Q: The target is a secreted protein from Mycobacterium, with this sequence: MTTIKVLRAAALGVLAANMTLLASTPVDAGPPDWCTSVTAPDNQLTPCYRSYTLGQSWARQAFLHETTSVGKRPRDVIGTAQQAADFCRAGLLQVPSELRPDQRAFLMGCAEVLGGLAESHGIKW

The starting minibinder is: SEEEKRRRKEAMLKVFLKVVKELVKAESVEELKKAREEGKRELETFVKKNGQKFDEEDKELAATFFNQFDMLYYQLKEALEREEQ

The predicted pose of the binder on its target:
């Protein structure tokens, strides 16, 4: 009982706040060429593109959580390329298997975001 | 134009918040599945009607909303299933 009630309350608040933030977030490089089936007349977003975007969103949220709520330094989370890759693999495992995420696309989106975060914090891989 | 881009983002956000609100109202797995199917249809309809005008920012936002809706659905489903046991 309490789990679903807490999740409902948190979901509404967090989604509303994050929607505003995510709506303002620019796209860095865009999806890789092997993920670009989305075109101007195509109104359906491909599973590849959705998984790429999911990896990006997960990386932003997870990194923020580790560096603010958990209190780790950026260098402790993504100080090396291997740490970033491991972080992304852990994130992929948290995606419900029923969504059948495109693993390559998820990992690419996640790594791209973490690379930008490393750069912004002076971390060189 | 900048005004048109703002209106599109506001319209997309309104649809997303509507379908999330209906999803979180569900009190059983059965109701949750129905709310999910209806919500996905509304999101897909919005993209179908407006997608030809989307720039890359709009496409990323739409994908984000679909992903967050799906992730929320599975989280709520798991929580409801745990309570029913």
């Amino acid at each position: 009982m309490t789990t679903i009630k807490v999740l409902r309350a948190a979901a509404l608040g967090v989604l509303a706040a994050n929607m505003t933030l995510l709506a303002s977030t620019p796209v860095d490089a865009g999806p890789p060429d092997w993920c670009t089936s989305v075109t101007a007349p195509d109104n359906q977003l491909t599973p590849c593109y959705r998984s790429y975007t999911l990896g990006q969103s997960w990386a932003r949220q997870a990194f923020l959580h580790e560096t603010t709520s958990v209190g780790k330094r950026p260098r402790d989370v993504i100080g090396t390329a291997q740490q970033a890759a491991d972080f992304c693999r852990a994130g992929l495992l948290q995606v419900p298997s029923e969504l059948r995420p495109d693993q390559r696309a998820f990992l690419m989106g996640c790594a791209e975001v973490l690379g930008g975060l490393a750069e912004s914090h002076g971390i060189k891989w | 134009s900048e005004e048109e881009k703002r209106r599109r983002k506001e319209a997309m956000l309104k649809v997303f918040l509507k379908v999330v609100k209906e999803l979180v109202k569900a009190e059983s797995v059965e109701e949750l599945k129905k709310a999910r199917e209806e919500g996905k249809r509304e999101l897909e309809t919005f993209v179908k009607k407006n997608g030809q005008k989307f720039d890359e920012e709009d496409k990323e936002l739409a994908a984000t909303f679909f992903n967050q809706f799906d992730m929320l659905y599975y989280q709520l489903k798991e929580a409801l299933e745990r309570e029913e046991q």

A: All the structures and binding effects discussed here are computed, not measured in a laboratory.

Q: I'm planning to introduce K25E/E60K. In the binder, Lys25 on helix 1 grazes target Arg8, while Glu60 on helix 3 rests against target Val27, forms a salt bridge with Arg60 and shares a backbone hydrogen bond with Tyr49. What happens to binding?

A: Predicted binding increases greatly, and this variant becomes the parent sequence. Glu25 has no stable contact. Lys60 keeps the bond with target Tyr49 and now pairs with Asp28. That charge pairing may explain the gain, though the mutations aren't tested separately.

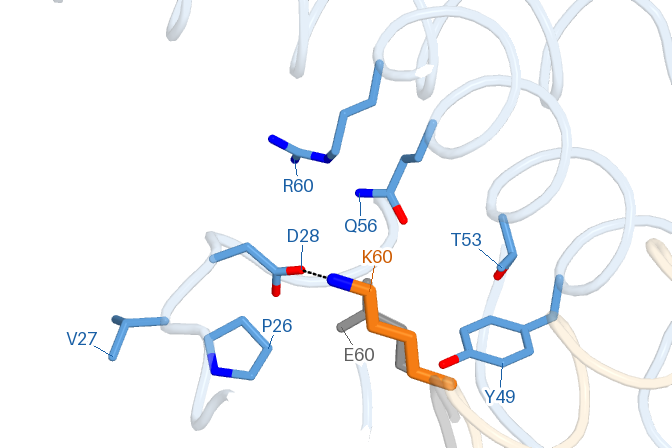
E60K near target Asp28, Tyr49 and Arg60, with the old side chain gray, the new one orange and target residues blue. Each close-up shows one of several predicted models, with close polar atoms joined by dashes; some don't hold up in repeat predictions, and the text doesn't count them.

Q: Binder Phe16 on helix 1 brushes target Asn18, and Glu44 on helix 2 has a backbone hydrogen bond with target Gln44. Is the binder worse than the parent sequence after F16Y/E44S?

A: Yes, it is predicted to bind far worse, so both are dropped. Tyr16 lies against target Leu15 and binder Asn67 against target Arg50, but Ser44 hardly reaches Gln44. The cost could come from placing a hydroxyl beside a hydrophobic residue, removing the glutamate, or both.

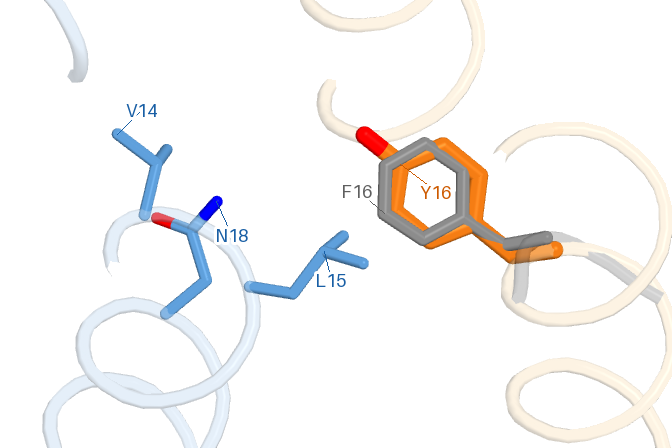
F16Y with target Val14, Leu15 and Asn18.

Q: On binder helix 3, Asn67 hydrogen-bonds to the backbone of target Arg50 and touches Leu54, while Met71 sits against target Pro96. Does binding get worse or better with N67D/M71K?

A: Much worse, the prediction says, and the parent sequence stays. No reliable bound arrangement emerges, so new contacts are unknown. Aspartate lacks asparagine's hydrogen-bond donor, and both mutations put charge beside nonpolar target residues, which may be costly.

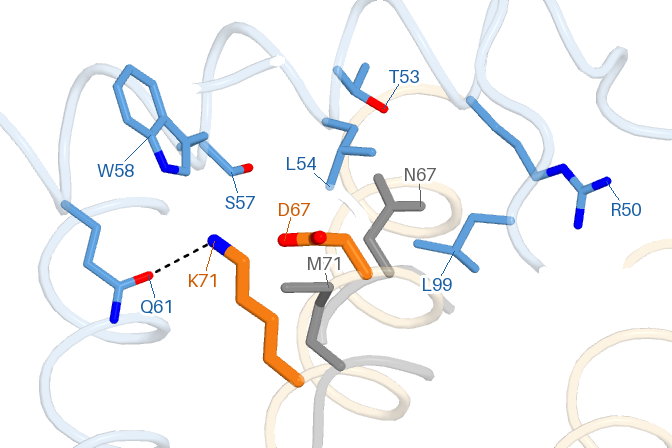
N67D/M71K with target Arg50, Leu54 and Leu99.

Q: What happens with F65L/N67D? It combines the same change beside target Arg50 with one at binder Phe65, which leans on target Asn18 from helix 3.

A: Computed binding falls sharply, and neither mutation is kept. Again the binder can't be placed with confidence. Suspicion falls on the shared N67D, although it isn't tested alone.

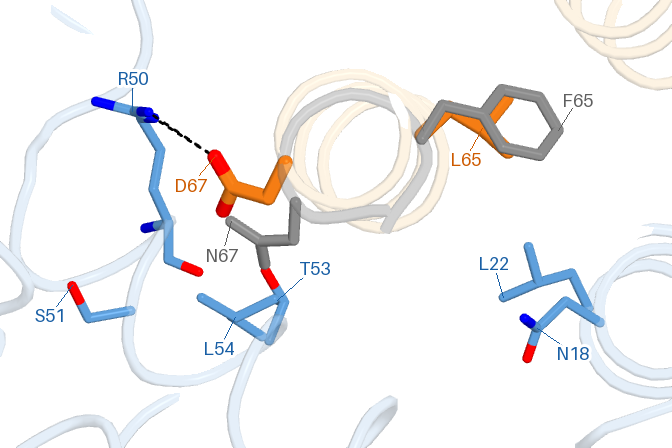
F65L/N67D with target Asn18, Leu22, Arg50 and Leu54.

Q: Also on helix 3, Thr64 skims target Thr53 and Ser57, and Asp70 forms a salt bridge with target Arg50 while touching Leu99. Is the binder worse after T64N/D70W?

A: Yes, far worse in the prediction, so this variant is set aside. The modelled complex is too uncertain to show contacts. Trading a salt bridge for a bulky ring is a plausible cause, but T64N may contribute.

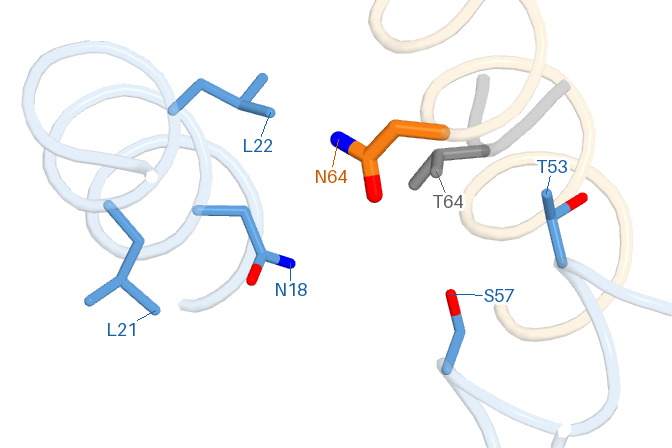
T64N with target Leu22, Thr53 and Ser57.

Q: Can you tell me whether binding gets worse or better with E56S/E57K? These helix 3 glutamates lightly touch target Tyr49 and Thr25, respectively.

A: Worse, as modelled, and the parent sequence stands. Ser56 still grazes Tyr49 and Lys57 settles against Thr25, but binder Lys59 loses its packing on target Tyr49. The added positive charge may unsettle that nearby lysine.

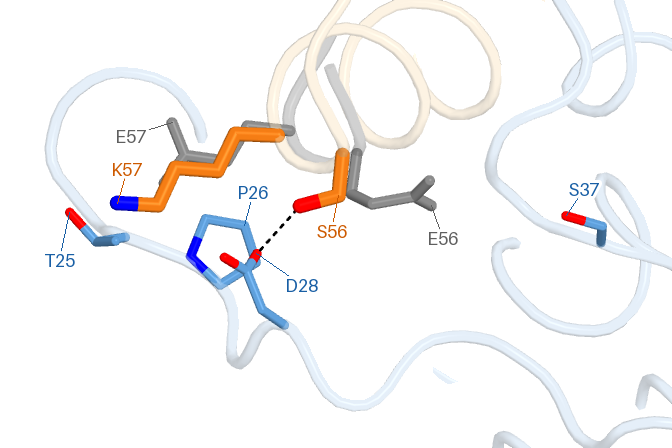
E56S/E57K with target Thr25, Asp28 and Ser37.

Q: I'm considering E44K/E57D, at the binder glutamates that bond with target Gln44 and brush Thr25. What happens to binding?

A: It is predicted to decrease greatly, so neither carries forward. Neither new residue holds a stable contact. Binder Phe66 and Asn67 gain contacts with target Arg50, but binder Val24 and Lys59 come away from target Arg8 and Val38. The binder may be shifting, and the blame can't be divided.

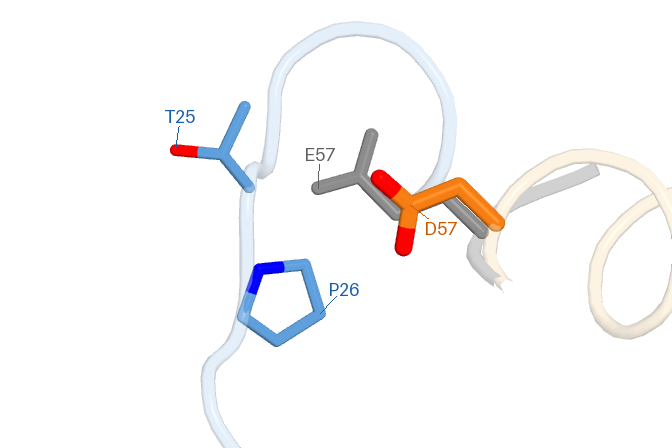
E57D with target Thr25 and Pro26.

Q: Gly51 on binder helix 2 only just reaches target Asn43. Does G51I make a worse binder than the parent sequence?

A: No, it is expected to bind better, and G51I joins the parent sequence. Ile51 nestles against target Val38 and Asn43, while binder Val47 and Lys59 gain contacts with target Gln44 and Leu45. The branched hydrophobic side chain probably fills space that glycine leaves empty beside this target loop.

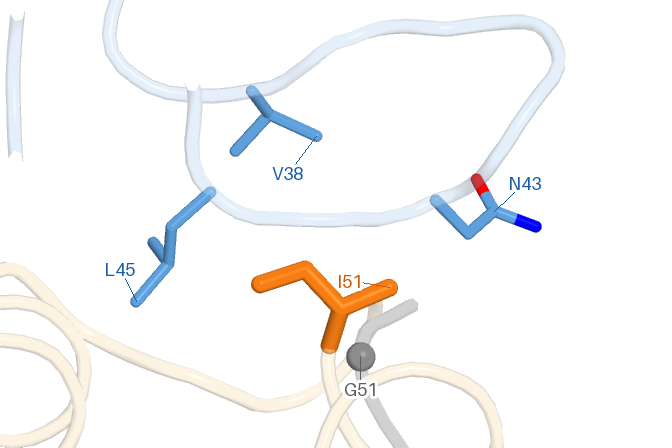
G51I with target Val38, Asn43 and Leu45.

Q: Does binding get worse or better with F65L alone, replacing the ring that lies against target Asn18?

A: Most likely neither, by the prediction, so Phe65 stays. Leu65 merely grazes target Leu22, while binder Phe16, Glu57 and Gln68 pick up target Met19, Val27 and Leu15, perhaps compensating. This points further toward N67D as the problem in F65L/N67D, although the parent sequence now differs.

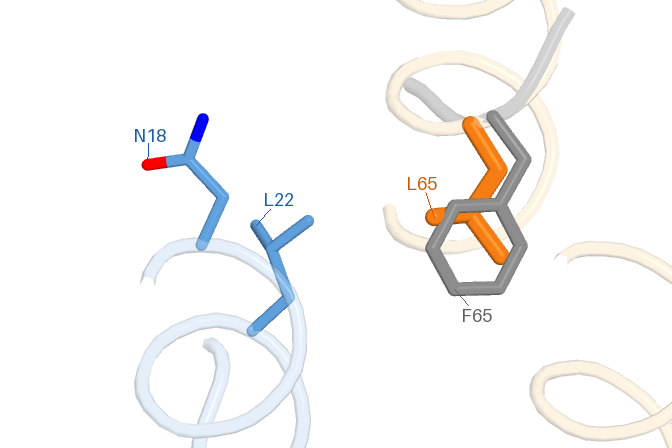
F65L with target Asn18 and Leu22.

Q: Leu13 on binder helix 1 rests on target Met19 and Leu22, and Gln68 on helix 3 hydrogen-bonds to target Asn18. What happens if I introduce L13Q/Q68G?

A: Predicted binding stays put, as does the parent sequence. Gln13 keeps the Met19 contact, and Gly68 has no lasting partner. The bond to target Asn18 therefore looks dispensable.

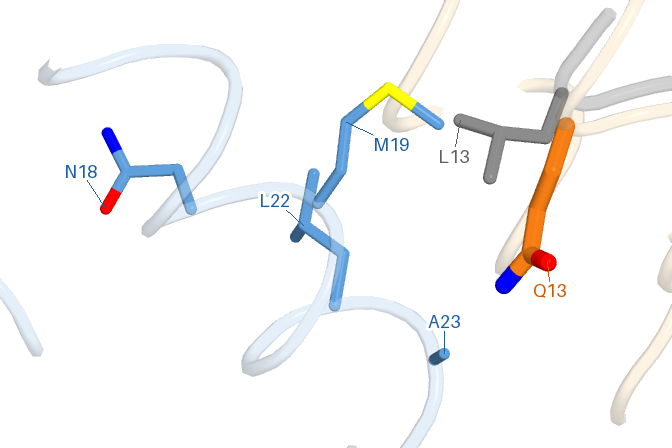
L13Q with target Met19 and Leu22.

Q: Binder Glu44 now lies against target Gln44 as well as sharing the backbone hydrogen bond. Is the binder worse after E44K alone?

A: Yes, it is computed to bind worse, so Glu44 remains. Lys44 keeps both interactions, so the contacts don't explain the loss. A preference for negative charge here would fit this result and the earlier serine and lysine variants, but that is an inference.

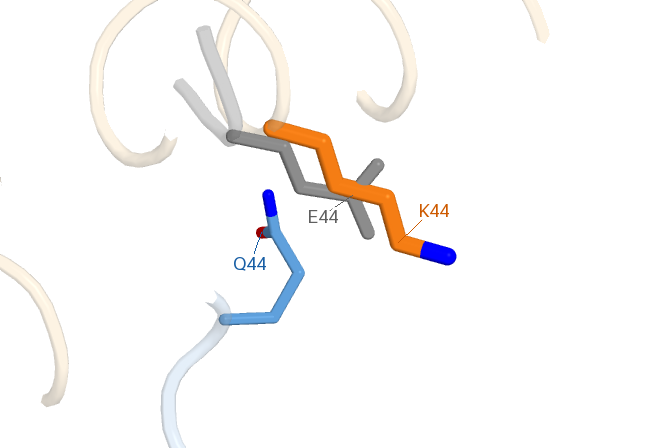
E44K with target Gln44.

Q: Is binding worse or better with L13Y/A79G? Binder Leu13 touches target Met19 and Leu22, and Ala79 on helix 3 skims target Leu7.

A: Neither, as predicted binding goes, and the variant isn't adopted. Tyr13 finds no stable contact, and Gly79 still skims Leu7. Binder Val24, Phe65 and Gln68 gain contacts with target Leu12, Met19 and Leu15, so other residues may make up for Leu13 along this target helix.

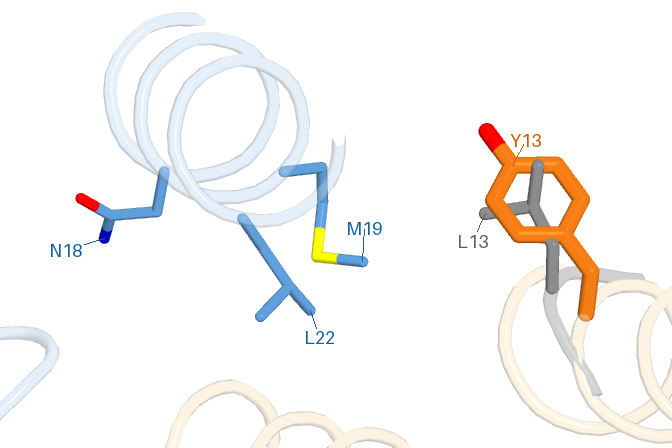
L13Y with target Asn18, Met19 and Leu22.

Q: I'm planning E83S, near the end of binder helix 3, where the glutamate touches target Met1. What happens to binding?

A: Modelled binding holds steady, and Glu83 is retained. Ser83 has no regular partner, while binder Phe65 and Gln68 again meet target Met19 and Leu15. The contact at the target's tip probably contributes little.

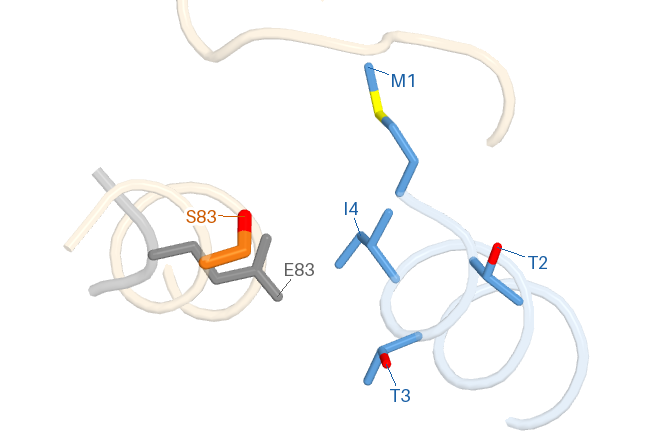
E83S with target Met1, Thr3 and Ile4.

Q: Leu61 on binder helix 3 sits against target Leu22. Is the binder worse after L61Y?

A: No, it is predicted to bind about the same, and the parent sequence is unchanged. Tyr61 also sits against Leu22, suggesting that either side chain supplies enough nonpolar surface.

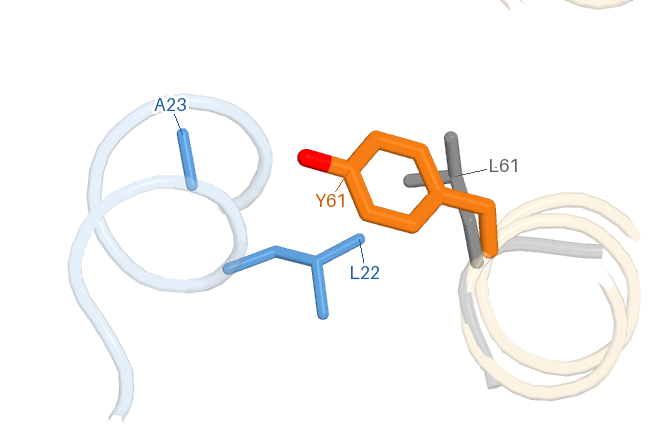
L61Y with target Leu22 and Ala23.

Q: Ser28, in a binder loop, has no stable target contact, while Phe66 on helix 3 lies against target Leu45 and Arg50. Can you tell me whether S28T/F66Q binds worse or better?

A: Better, according to the prediction, and both mutations enter the parent sequence. Thr28 still has no partner. Gln66 touches target Arg50 but not Leu45, and binder Asn67 gains a further hydrogen bond to Arg50. Binder Val47 and Ala63 lose contact with target Gln44 and Arg50, respectively. A flexible polar neighbour may help the arginine engage Asn67, though S28T could also contribute.

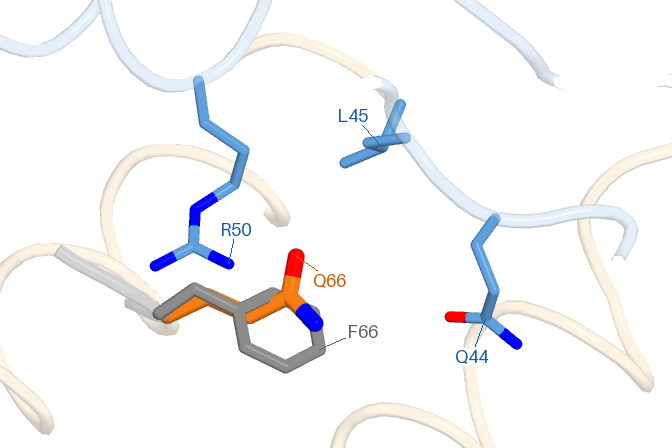
F66Q with target Gln44, Leu45 and Arg50.

Q: Binder Lys60 pairs with target Asp28 and bonds with Tyr49, and Tyr74 on helix 3 covers target Pro96, Glu98 and Leu99. What happens with K60R/Y74S?

A: Expected binding stays about level, so neither is kept. Binder Arg60 retains the backbone bond with Tyr49 but loses the salt bridge. Ser74 touches Pro96 and hydrogen-bonds to Glu98, which also pairs with binder Lys77. Binder Ala63 regains target Arg50, while Leu13 leaves target Met19. The new polar contacts may offset the losses.

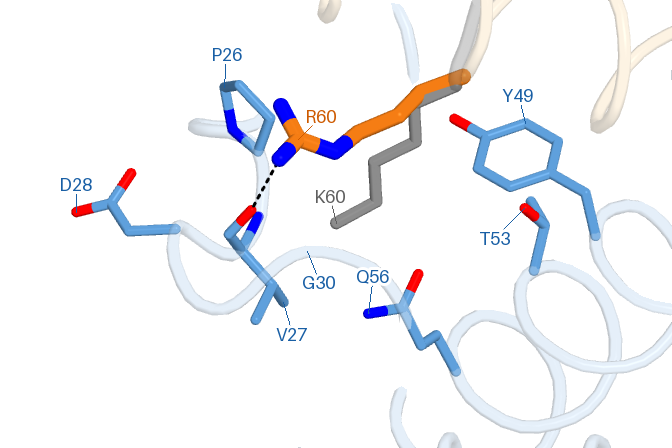
K60R with target Asp28 and Tyr49.

Q: Binder Glu56 and Ala79 make only glancing contact with target Tyr49 and Leu7. Is the binder worse after E56D/A79G?

A: No, computed binding is about the same, and the parent sequence stays. Both contacts remain glancing, which may be why shorter residues are tolerated. Binder Val47, Thr64 and Phe65 gain target Leu45, Leu22 and Met19, while binder Leu13 loses Met19.

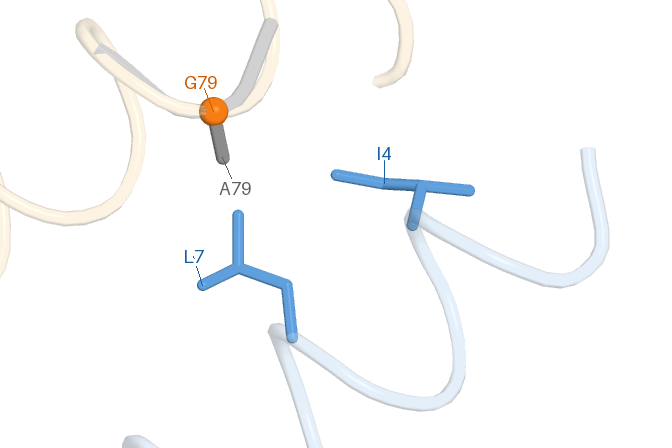
A79G with target Ile4 and Leu7.

Q: Which design is best overall?

A: The one carrying K25E/S28T/G51I/E60K/F66Q, which has a confidently modelled interface and is predicted to bind far better than the start: SEEEKRRRKEAMLKVFLKVVKELVEAETVEELKKAREEGKRELETFVKKNIQKFDEEDKKLAATFQNQFDMLYYQLKEALEREEQ

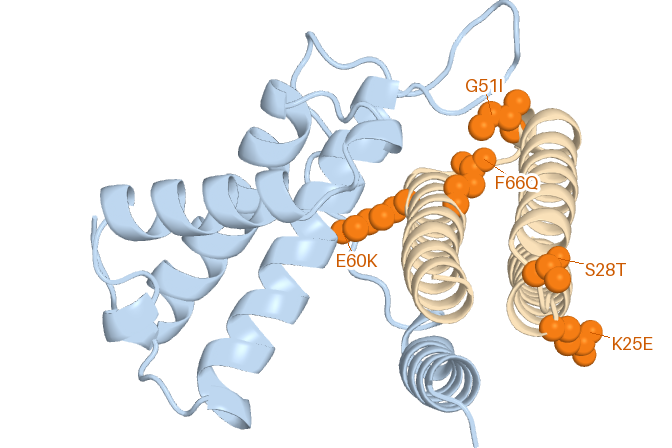
The whole final complex, with the target pale blue, the binder pale orange and side chains that differ from the start as orange spheres.

Q: What does this target want from a binder?

A: The predictions favor an interface carried by binder helix 3, with polar side chains around target Arg50: an amide at 67 for hydrogen bonds, an acid at 70 for the salt bridge and glutamine at 66. They also favor lysine at 60, facing target Asp28. All of these readings come from paired mutations. The clearest single predicted gain is hydrophobic isoleucine at 51, against target Val38 and Asn43.

Binder Met71 and Tyr74 cover the patch around target Pro96, though serine at 74 is tolerated alongside K60R. Positions 13, 61, 65, 68, 79 and 83 accept the substitutions tried. The predictions favor keeping Glu44 and avoiding lysine there, and they argue against aspartate at 67 and the combinations F16Y/E44S, T64N/D70W and E56S/E57K.